# Designing a minibinder against protein-L-isoaspartate O-methyltransferase

The target is protein-L-isoaspartate O-methyltransferase from Hyphomicrobiales.

Target sequence: MDDFTSLRRNMVDCQLRTYDITDRAALAAADSVPREAFVPETLSHLAYLDQSIALPGTGRALMTPMVAVRMIQELDPQPGEDVLEYAGGSGYGAALMDHMGAKAVLWEPDAAARALAEAALGRAGAGGVTVTAAQPAPANFDAILVSGSCEIAPETLFPLLRPEGRLIVVEGVGRAARVKLYLKSSDVVSGRPVFDAAAPVVAEFRRPAAFVF

Starting binder sequence: MSEEERIERVAERFKRLLERALEELNEEGELGDIEVEFKSAVEELGSRHYAFRVKIRSGLHMFVFRVDEDGNVYYSFSHRAYDERLKRILESQ

Predicted starting complex, target first:
């Protein structure tokens, strides 16, 4: 228990700050939110390595701390904003945004992952995060975090953005992967790359199987 | 030999390798006093992760040896500034 507090603080100082993460609210959230609560206890010693962590029995994995927190920095959730984490597994990203003062919703279609999230959010003191299986109403969010890589643009999420809302996502796989920030302006959503990173694939946005010779 | 005995022997070997690599990295004393403690071996997706608590001047960190199904060994250190250098030292041994 005491070790996790020290490991978390050192994650901030020796990983996050060295990865162009300078936003004080995002760093404070990373220092406060117990990432070990968002992984199974048997994997808790892996929580503060900058590695993806598969959530056994689910179709989800947590993104690395560096990627997750930097994506949240670029998304820049503000106090009082309505924010969505899509496919967030056990809800670490939603808990970070909740700590930053946003009104966070986790939309997690995977039932096993949702069960982990309800437990993790409770243990982490982020019980104010709403967890839902169902697609939220359109035009309901100022910001959307997609917690993984999409092989195709996540266009089915764009209607959930309010006017002037934004969405951040990893697009692509491997060395080609880029984090992109989409902005909705005048009902047009356009994206721009903001930094290079990879993440585990979100099954709902996998490229349809191609015929391969 | 029991599974537990095998894990303990591997962990002890990894501990010695990690300690030697950290001492080599600490050539100019930049890490200060070094303490290494084996914490756990856990299975994840066909790999076994041997996790070590590492205490150095900058504080407490984790180091993991990951052994895959084919016996390949991969390294990860939670201190980003030293991760690549430590990996190179371990690979040279």
């Amino acid at each position: 228990m005491d070790d996790f507090t020290s490991l978390r603080r050192n994650m901030v100082d020796c990983q996050l700050r060295t990865y162009d993460i300078t936003d004080r609210a995002a760093l404070a959230a990373a220092d406060s939110v117990p990432r070990e609560a968002f992984v199974p206890e048997t994997l808790s010693h892996l929580a503060y390595l900058d590695q993806s962590i598969a959530l056994p029995g689910t179709g989800r994995a947590l993104m690395t701390p560096m990627v997750a927190v930097r994506m949240i920095q670029e998304l820049d959730p503000q106090p009082g904003e309505d924010v969505l984490e899509y496919a967030g597994g056990s809800g670490y990203g939603a808990a970070l945004m909740d700590h930053m003062g946003a009104k966070a919703v986790l939309w997690e279609p995977d039932a096993a992952a949702r069960a982990l999230a309800e437990a993790a959010l409770g243990r982490a003191g982020a019980g104010g995060v709403t967890v839902t299986a169902a697609q939220p109403a359109p035009a309901n969010f100022d910001a959307i975090l997609v917690s993984g890589s999409c092989e195709i643009a996540p266009e089915t999420l764009f209607p959930l953005l309010r006017p002037e809302g934004r969405l951040i996502v990893v697009e692509g796989v491997g060395r080609a992967a880029r984090v992109k920030l989409y902005l909705k302006s005048s009902d047009v959503v356009s994206g721009r790359p903001v930094f290079d990173a990879a993440a585990p694939v979100v099954a709902e946005f996998r490229r349809p199987a191609a015929f391969v010779f | 030999m029991s599974e537990e005995e095998r894990i303990e022997r591997v962990a002890e070997r990894f501990k010695r390798l990690l300690e030697r690599a950290l001492e080599e990295l600490n050539e100019e004393g930049e890490l200060g006093d070094i303490e290494v403690e084996f914490k756990s071996a856990v299975e994840e997706l066909g790999s076994r992760h041997y996790a070590f608590r590492v205490k150095i001047r900058s504080g407490l960190h984790m180091f993991v040896f990951r052994v895959d199904e084919d016996g390949n060994v991969y390294y990860s250190f939670s201190h980003r500034a030293y991760d690549e250098r430590l990996k190179r030292i371990l690979e040279s041994q």

Every structure and binding effect described here comes from computation, not from experiment.

## The binder's sheet and the target's N-terminal region

The first variant carries R53H, and predicted binding is much weaker than for the starting design, which serves as the template until a variant improves on it. Binder Arg53, on the second strand, forms a salt bridge with target Asp3. With histidine there, no reliable binding arrangement emerges, so the new contacts are unknown. Histidine is shorter than arginine and mostly uncharged, and it plausibly gives up the salt bridge without offering anything suitable in exchange.

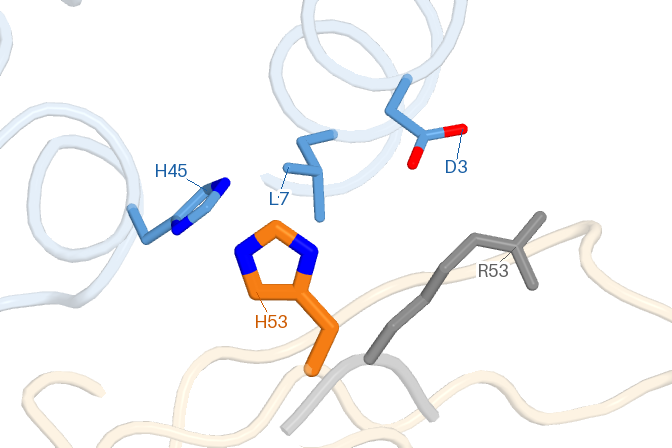
R53H laid onto the template's pose near target Asp3, Leu7 and His45, with the old side chain gray, the new one orange and target residues blue. Only one of the repeated predictions is pictured each time, with dashes for its possible hydrogen bonds; only those that persist from model to model count as bonds in the text.

For L60Q, the predicted effect is negative. Binder Leu60, on the third strand, rests against target Asp3, Ser6 and Leu7, while its backbone hydrogen-bonds to target Asn10. Glutamine keeps the backbone bond but loses the packing, and binder Met62 also slips away from target His45. The backbone bond alone is evidently not enough: this patch seems to need the fit of leucine's branched, nonpolar side chain.

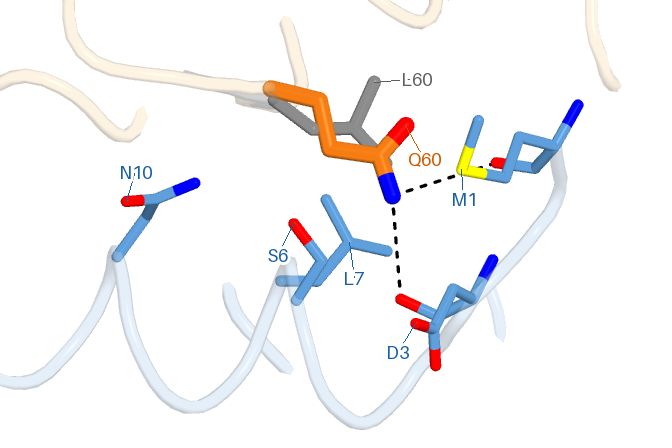
L60Q with target Met1, Asp3, Ser6, Leu7 and Asn10.

K39R+S58K+H79N also weakens predicted binding. On the binder's first strand, Arg39 keeps lysine's packing against target His45 and adds a salt bridge to target Asp3. In the binder's loops, Lys58 only grazes target Asn10, as serine does, and Asn79 lies against target Cys14, as histidine does. Elsewhere, binder Arg80 loses a hydrogen bond to target Thr18. The blame cannot be assigned to one substitution, but a new salt bridge clearly does not guarantee a better design.

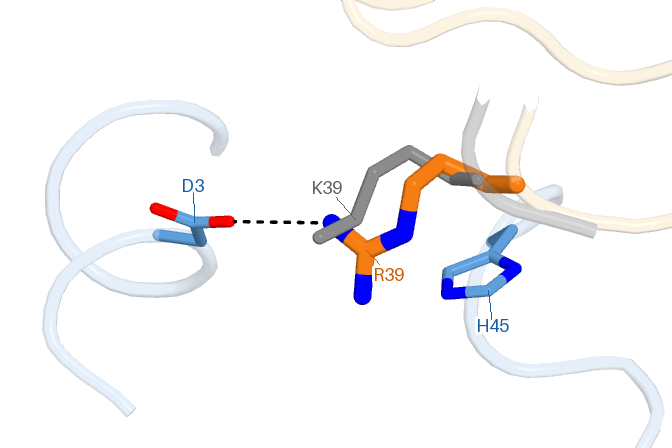
K39R with target Asp3 and His45.

Combining K39N+V64F+S78M has a strongly negative predicted effect. In the template, binder Lys39 lies against target His45, binder Val64 and Ser78 both touch target Leu49, and the Ser78 backbone hydrogen-bonds to target Gln15. The variant cannot be placed on the target with any certainty. Phenylalanine and methionine may crowd the space around target Leu49, or the shorter asparagine may fall short of target His45; these possibilities cannot be separated.

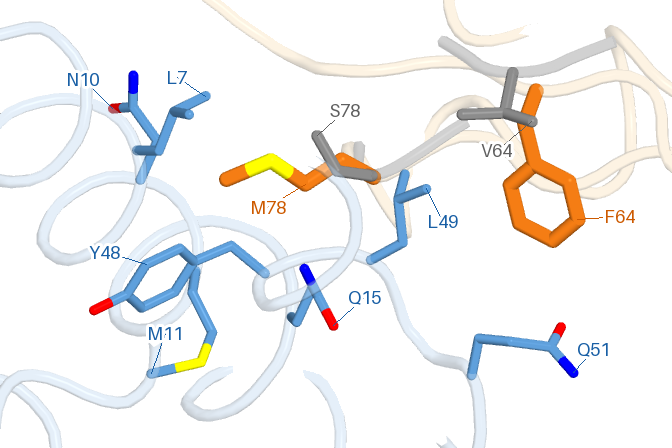
S78M and V64F with target Leu7, Asn10, Met11, Gln15, Tyr48, Leu49 and Gln51.

With R53L, predicted binding is stronger, and this variant becomes the template. Binder Leu53 gives up the salt bridge to target Asp3 and instead packs against target Leu7. An exposed salt bridge competes with water and often contributes little, whereas covering a leucine buries nonpolar surface. This also suggests a reading of R53H: losing the charge is tolerable, but the small, polar histidine ring may be a poor partner for target Leu7.

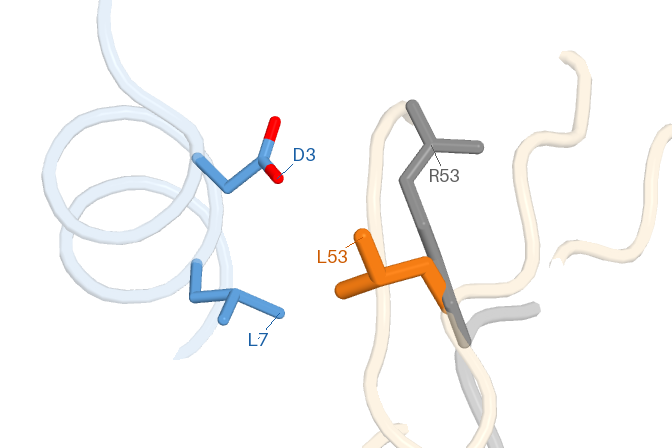
R53L with target Asp3 and Leu7.

## Binder positions 58 and 51, near target Asn10 and His45

S58D leaves predicted binding essentially unchanged, so the template keeps its serine. Binder Ser58 sits in a loop and just brushes target Asn10. Aspartate brushes target Cys14 as well, but makes no firm interaction. Both side chains are small and polar, which probably suits a position at the watery rim of the interface.

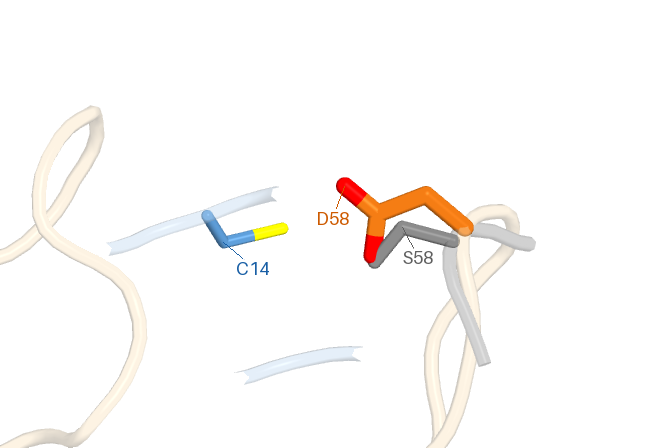
S58D with target Cys14.

At the same position, S58Y makes predicted binding much weaker. Serine's faint contact with target Asn10 is too slight to explain such a loss, and the variant yields no dependable model of the complex. One possibility is that the bulky ring disturbs the loop leading into binder Leu60 and His61. A residue can matter through local shape even when it hardly meets the target.

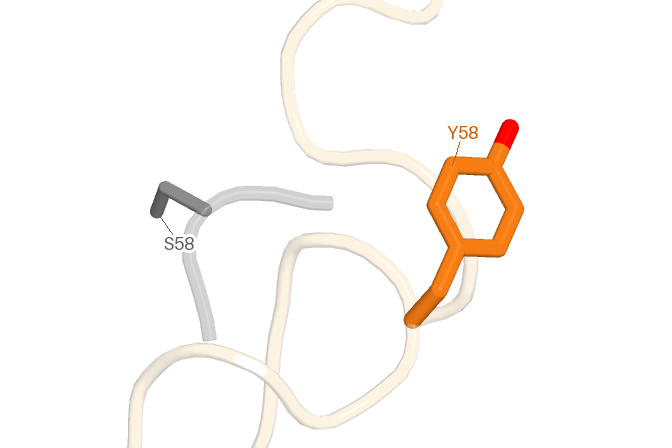
S58Y laid onto the template's pose, with no target residue close enough to draw.

The predicted effect of A51N is strongly negative too. Binder Ala51, on the second strand, makes only glancing contact with target His45, and with asparagine the binder's placement becomes uncertain. The alanine may be valuable because it leaves room. Asparagine is larger, needs hydrogen-bond partners if buried and is a poor strand former, any of which could contribute.

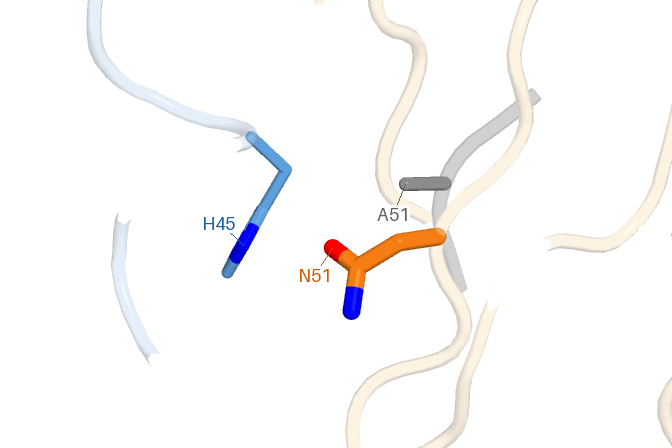
A51N laid onto the template's pose beside target His45.

## Across the binder's strands

E37K strengthens predicted binding and is carried into the template. Neither glutamate nor lysine at this first-strand position holds a steady contact with the target. The changes appear elsewhere: binder Val42 now packs against target Thr42, and binder Ser76 hydrogen-bonds to target Gln51. Reversing the charge may suit the acidic N-terminus of the target or subtly adjust the binder's sheet, but the contacts do not establish a cause.

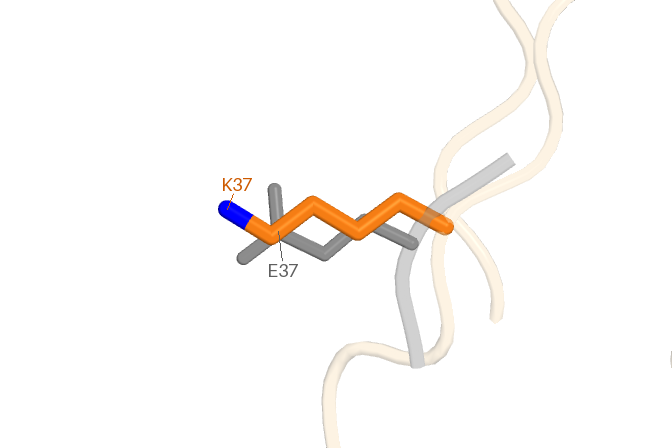
E37K, with no target residue near enough to be shown.

Predicted binding falls sharply with S58N+M62I+F77Q. Binder Asn58 stays at the fringe near target Asn10. On the third strand, Met62 reaches target Leu7, His45 and Leu49, whereas the shorter Ile62 loses Leu7. On the fourth, Gln77 trades phenylalanine's light touch on target Leu49 for a backbone-to-backbone hydrogen bond with target Asp50.

Binder Arg80 gains a salt bridge to that aspartate and packing against it and target Tyr19, but binder Val42 leaves target Thr42 and binder His49 leaves target His45. The new polar contacts may fail to repay the lost packing, although no single substitution can be held responsible.

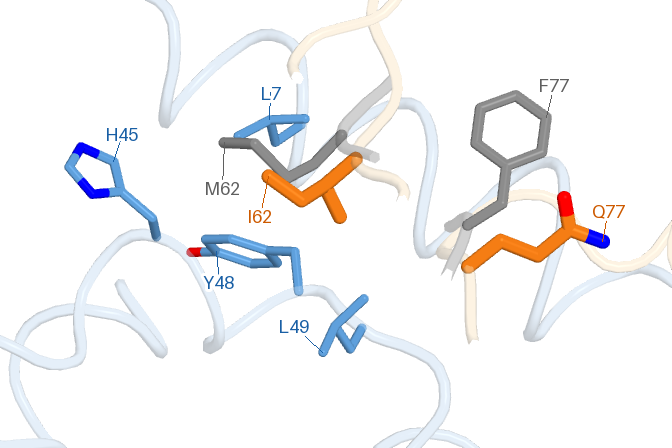
M62I and F77Q with target Leu7, His45, Tyr48 and Leu49.

G59T has a negative predicted effect. Binder Gly59, at the start of the third strand, scarcely reaches target Asn10, and threonine packs against it properly. However, binder His61 loses its contact with target Cys14, and binder Arg80 loses its hydrogen bonds to target Thr18 while gaining a salt bridge to target Asp50. Glycine's small size and backbone freedom probably let the surrounding residues seat themselves, so a local gain comes at a wider cost.

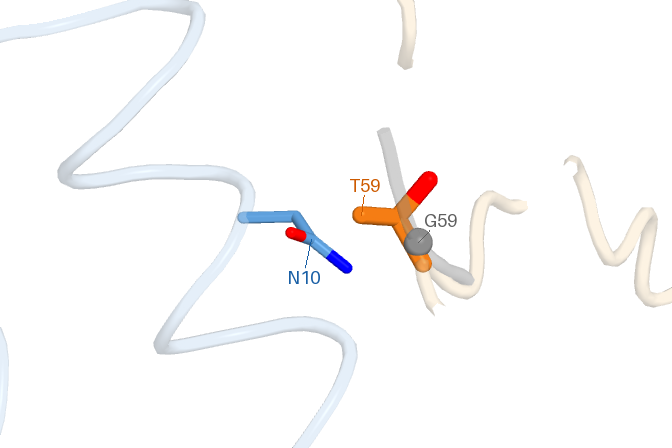
G59T with target Asn10.

## The end of the binder's first strand

E44Y gives stronger predicted binding and becomes the new template. In the preceding template, binder Glu44 hydrogen-bonds to target Thr42 and touches target Leu43. Tyrosine spreads across target Leu43, Leu46, Ala54 and Pro56, and hydrogen-bonds to the backbone of Ala54. That surface is largely nonpolar with an available backbone group, a likely match for an aromatic ring tipped with a hydroxyl.

The neighbors rearrange too. Binder Lys39 and Ser40 engage target His45 as binder His49 and Ala51 release it, and binder Val42 packs against target Leu43.

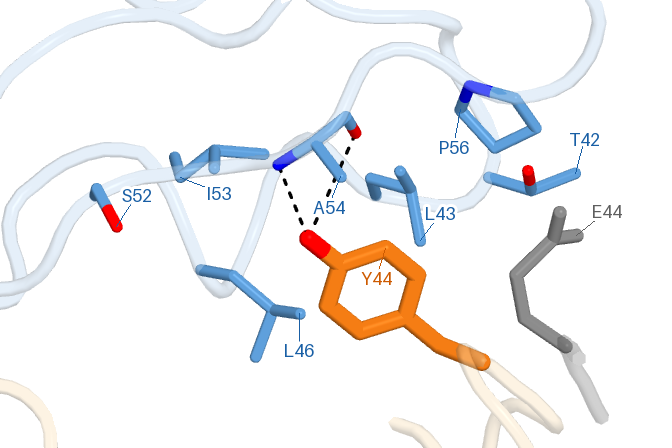
E44Y with target Thr42, Leu43, Leu46, Ser52, Ile53, Ala54 and Pro56.

## Binder positions 53, 58 and 60, facing the target's first helix

Tried on this template, S58D again has a neutral predicted effect and is not adopted. Binder Asp58 skims target Asn10 and Cys14, where serine skims only Asn10. Around target His45, binder Val42 and His49 take over from Lys39 and Ser40, and Val42 leaves target Leu43. Such exchanges without a change in outcome suggest that this region has several comparable arrangements.

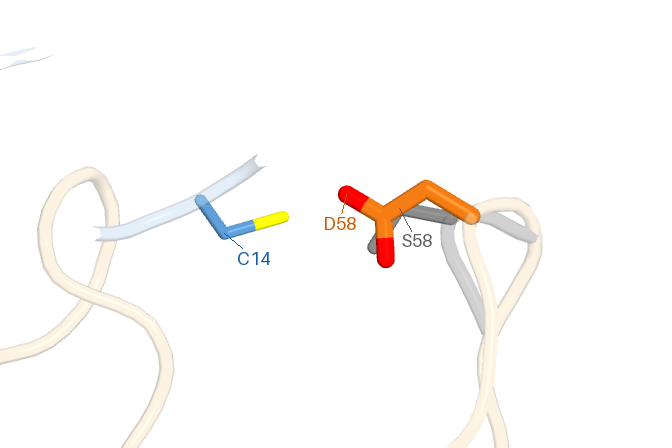
S58D with target Cys14.

For L53Y+S58D+E91R, the predicted effect is positive, and all three substitutions enter the template. Binder Tyr53 preserves leucine's packing against target Leu7 while adding hydrogen bonds to target Asp2 and the backbone of Asp3. Binder Asp58 remains peripheral, and position 91, in the binder's second helix, has no lasting target contact as either glutamate or arginine. Binder Lys39 also gains a salt bridge to target Asp2, and binder Arg80 hydrogen-bonds to target Thr18 again.

Tyrosine is an appealing explanation, since it has more nonpolar surface and reach than histidine, and S58D alone is neutral. Still, no variant separates L53Y from E91R, so the gain belongs to the combination.

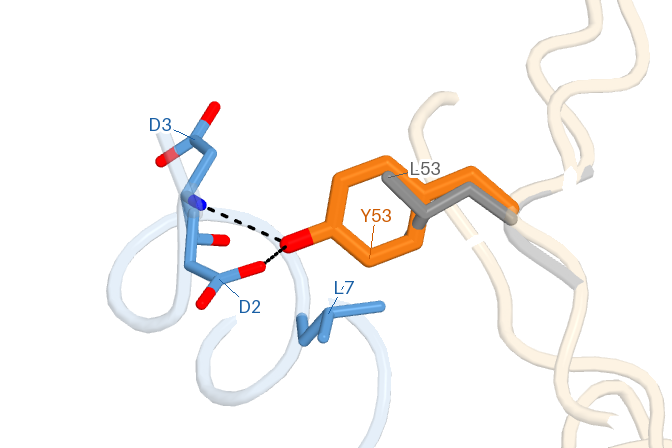
L53Y with target Asp2, Asp3 and Leu7.

D58L weakens predicted binding. Binder Leu58 barely reaches target Asn10 and loses aspartate's faint contact with target Cys14, so its nonpolar side chain finds little to cover. Farther away, binder Tyr53 swaps its hydrogen bonds for packing against target Asp3 and His45, and binder Lys39 loses its salt bridge to target Asp2. Together with S58Y, this suggests that large hydrophobic residues in the loop unsettle the neighboring interface.

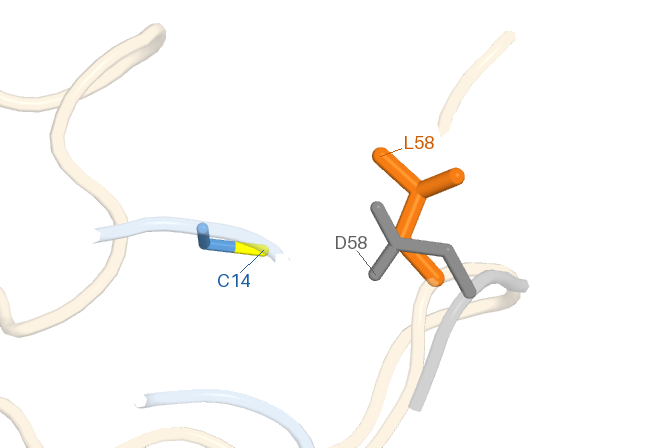
D58L with target Cys14.

With L60Y, predicted binding is far weaker. Binder Tyr60 retains the backbone hydrogen bond to target Asn10 and the contact with target Ser6, but loses leucine's packing against target Asp3 and Leu7. Binder Tyr53 also loses its hydrogen bond to target Asp2. Since glutamine fares poorly here too, the site probably depends on leucine's particular shape, which neither a polar chain nor a large flat ring reproduces.

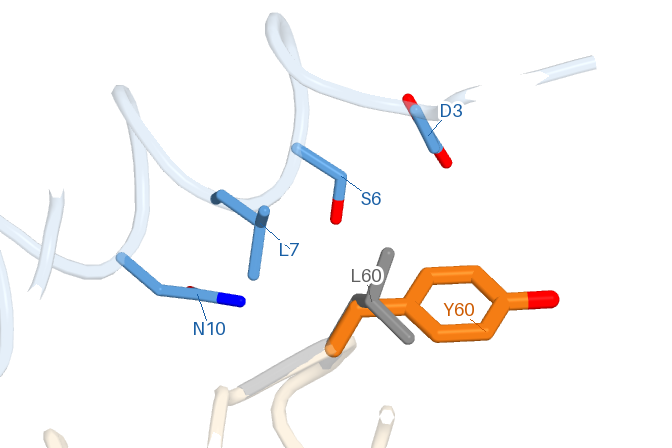
L60Y with target Asp3, Ser6, Leu7 and Asn10.

## The complete interface

The best design overall is the template produced by L53Y+S58D+E91R. Relative to the start it carries E37K+E44Y+R53Y+S58D+E91R; its predicted binding is much stronger, and its interface is modelled with confidence.

Final binder sequence: MSEEERIERVAERFKRLLERALEELNEEGELGDIEVKFKSAVEYLGSRHYAFYVKIRDGLHMFVFRVDEDGNVYYSFSHRAYDERLKRILRSQ

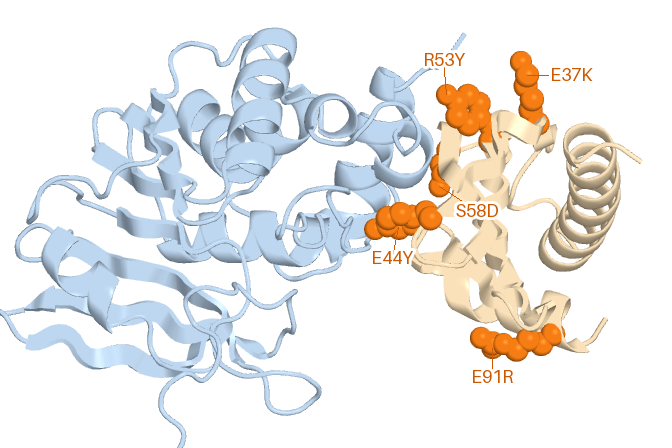
The final complex, with the target pale blue, the binder pale orange and side chains that differ from the start as orange spheres.

The predictions favor a binder that covers the target's nonpolar patches and places hydrogen bonds at their edges. Around target Leu7, they favor leucine at binder position 60 and a side chain with ample nonpolar surface at 53, either leucine or, in the best combination, tyrosine reaching toward target Asp2 and Asp3. Over target Leu43, Leu46 and Ala54, they favor tyrosine at binder position 44. Lysine is preferred to glutamate at 37, for reasons that remain unclear.

The best design also keeps binder Met62 and Val64 against target Leu49, Lys39 and Ser40 at target His45, and His61, Ser78, His79 and Arg80 along target Asn10, Cys14, Gln15 and Thr18. These help carry the modelled interface, though none is tested alone.

Near the rim, the predictions favor small residues: alanine at binder position 51, glycine at 59, and serine or aspartate at 58. They argue against histidine at 53, glutamine or tyrosine at 60, large hydrophobic side chains at 58, and accepting a new salt bridge at the expense of established packing and hydrogen bonds.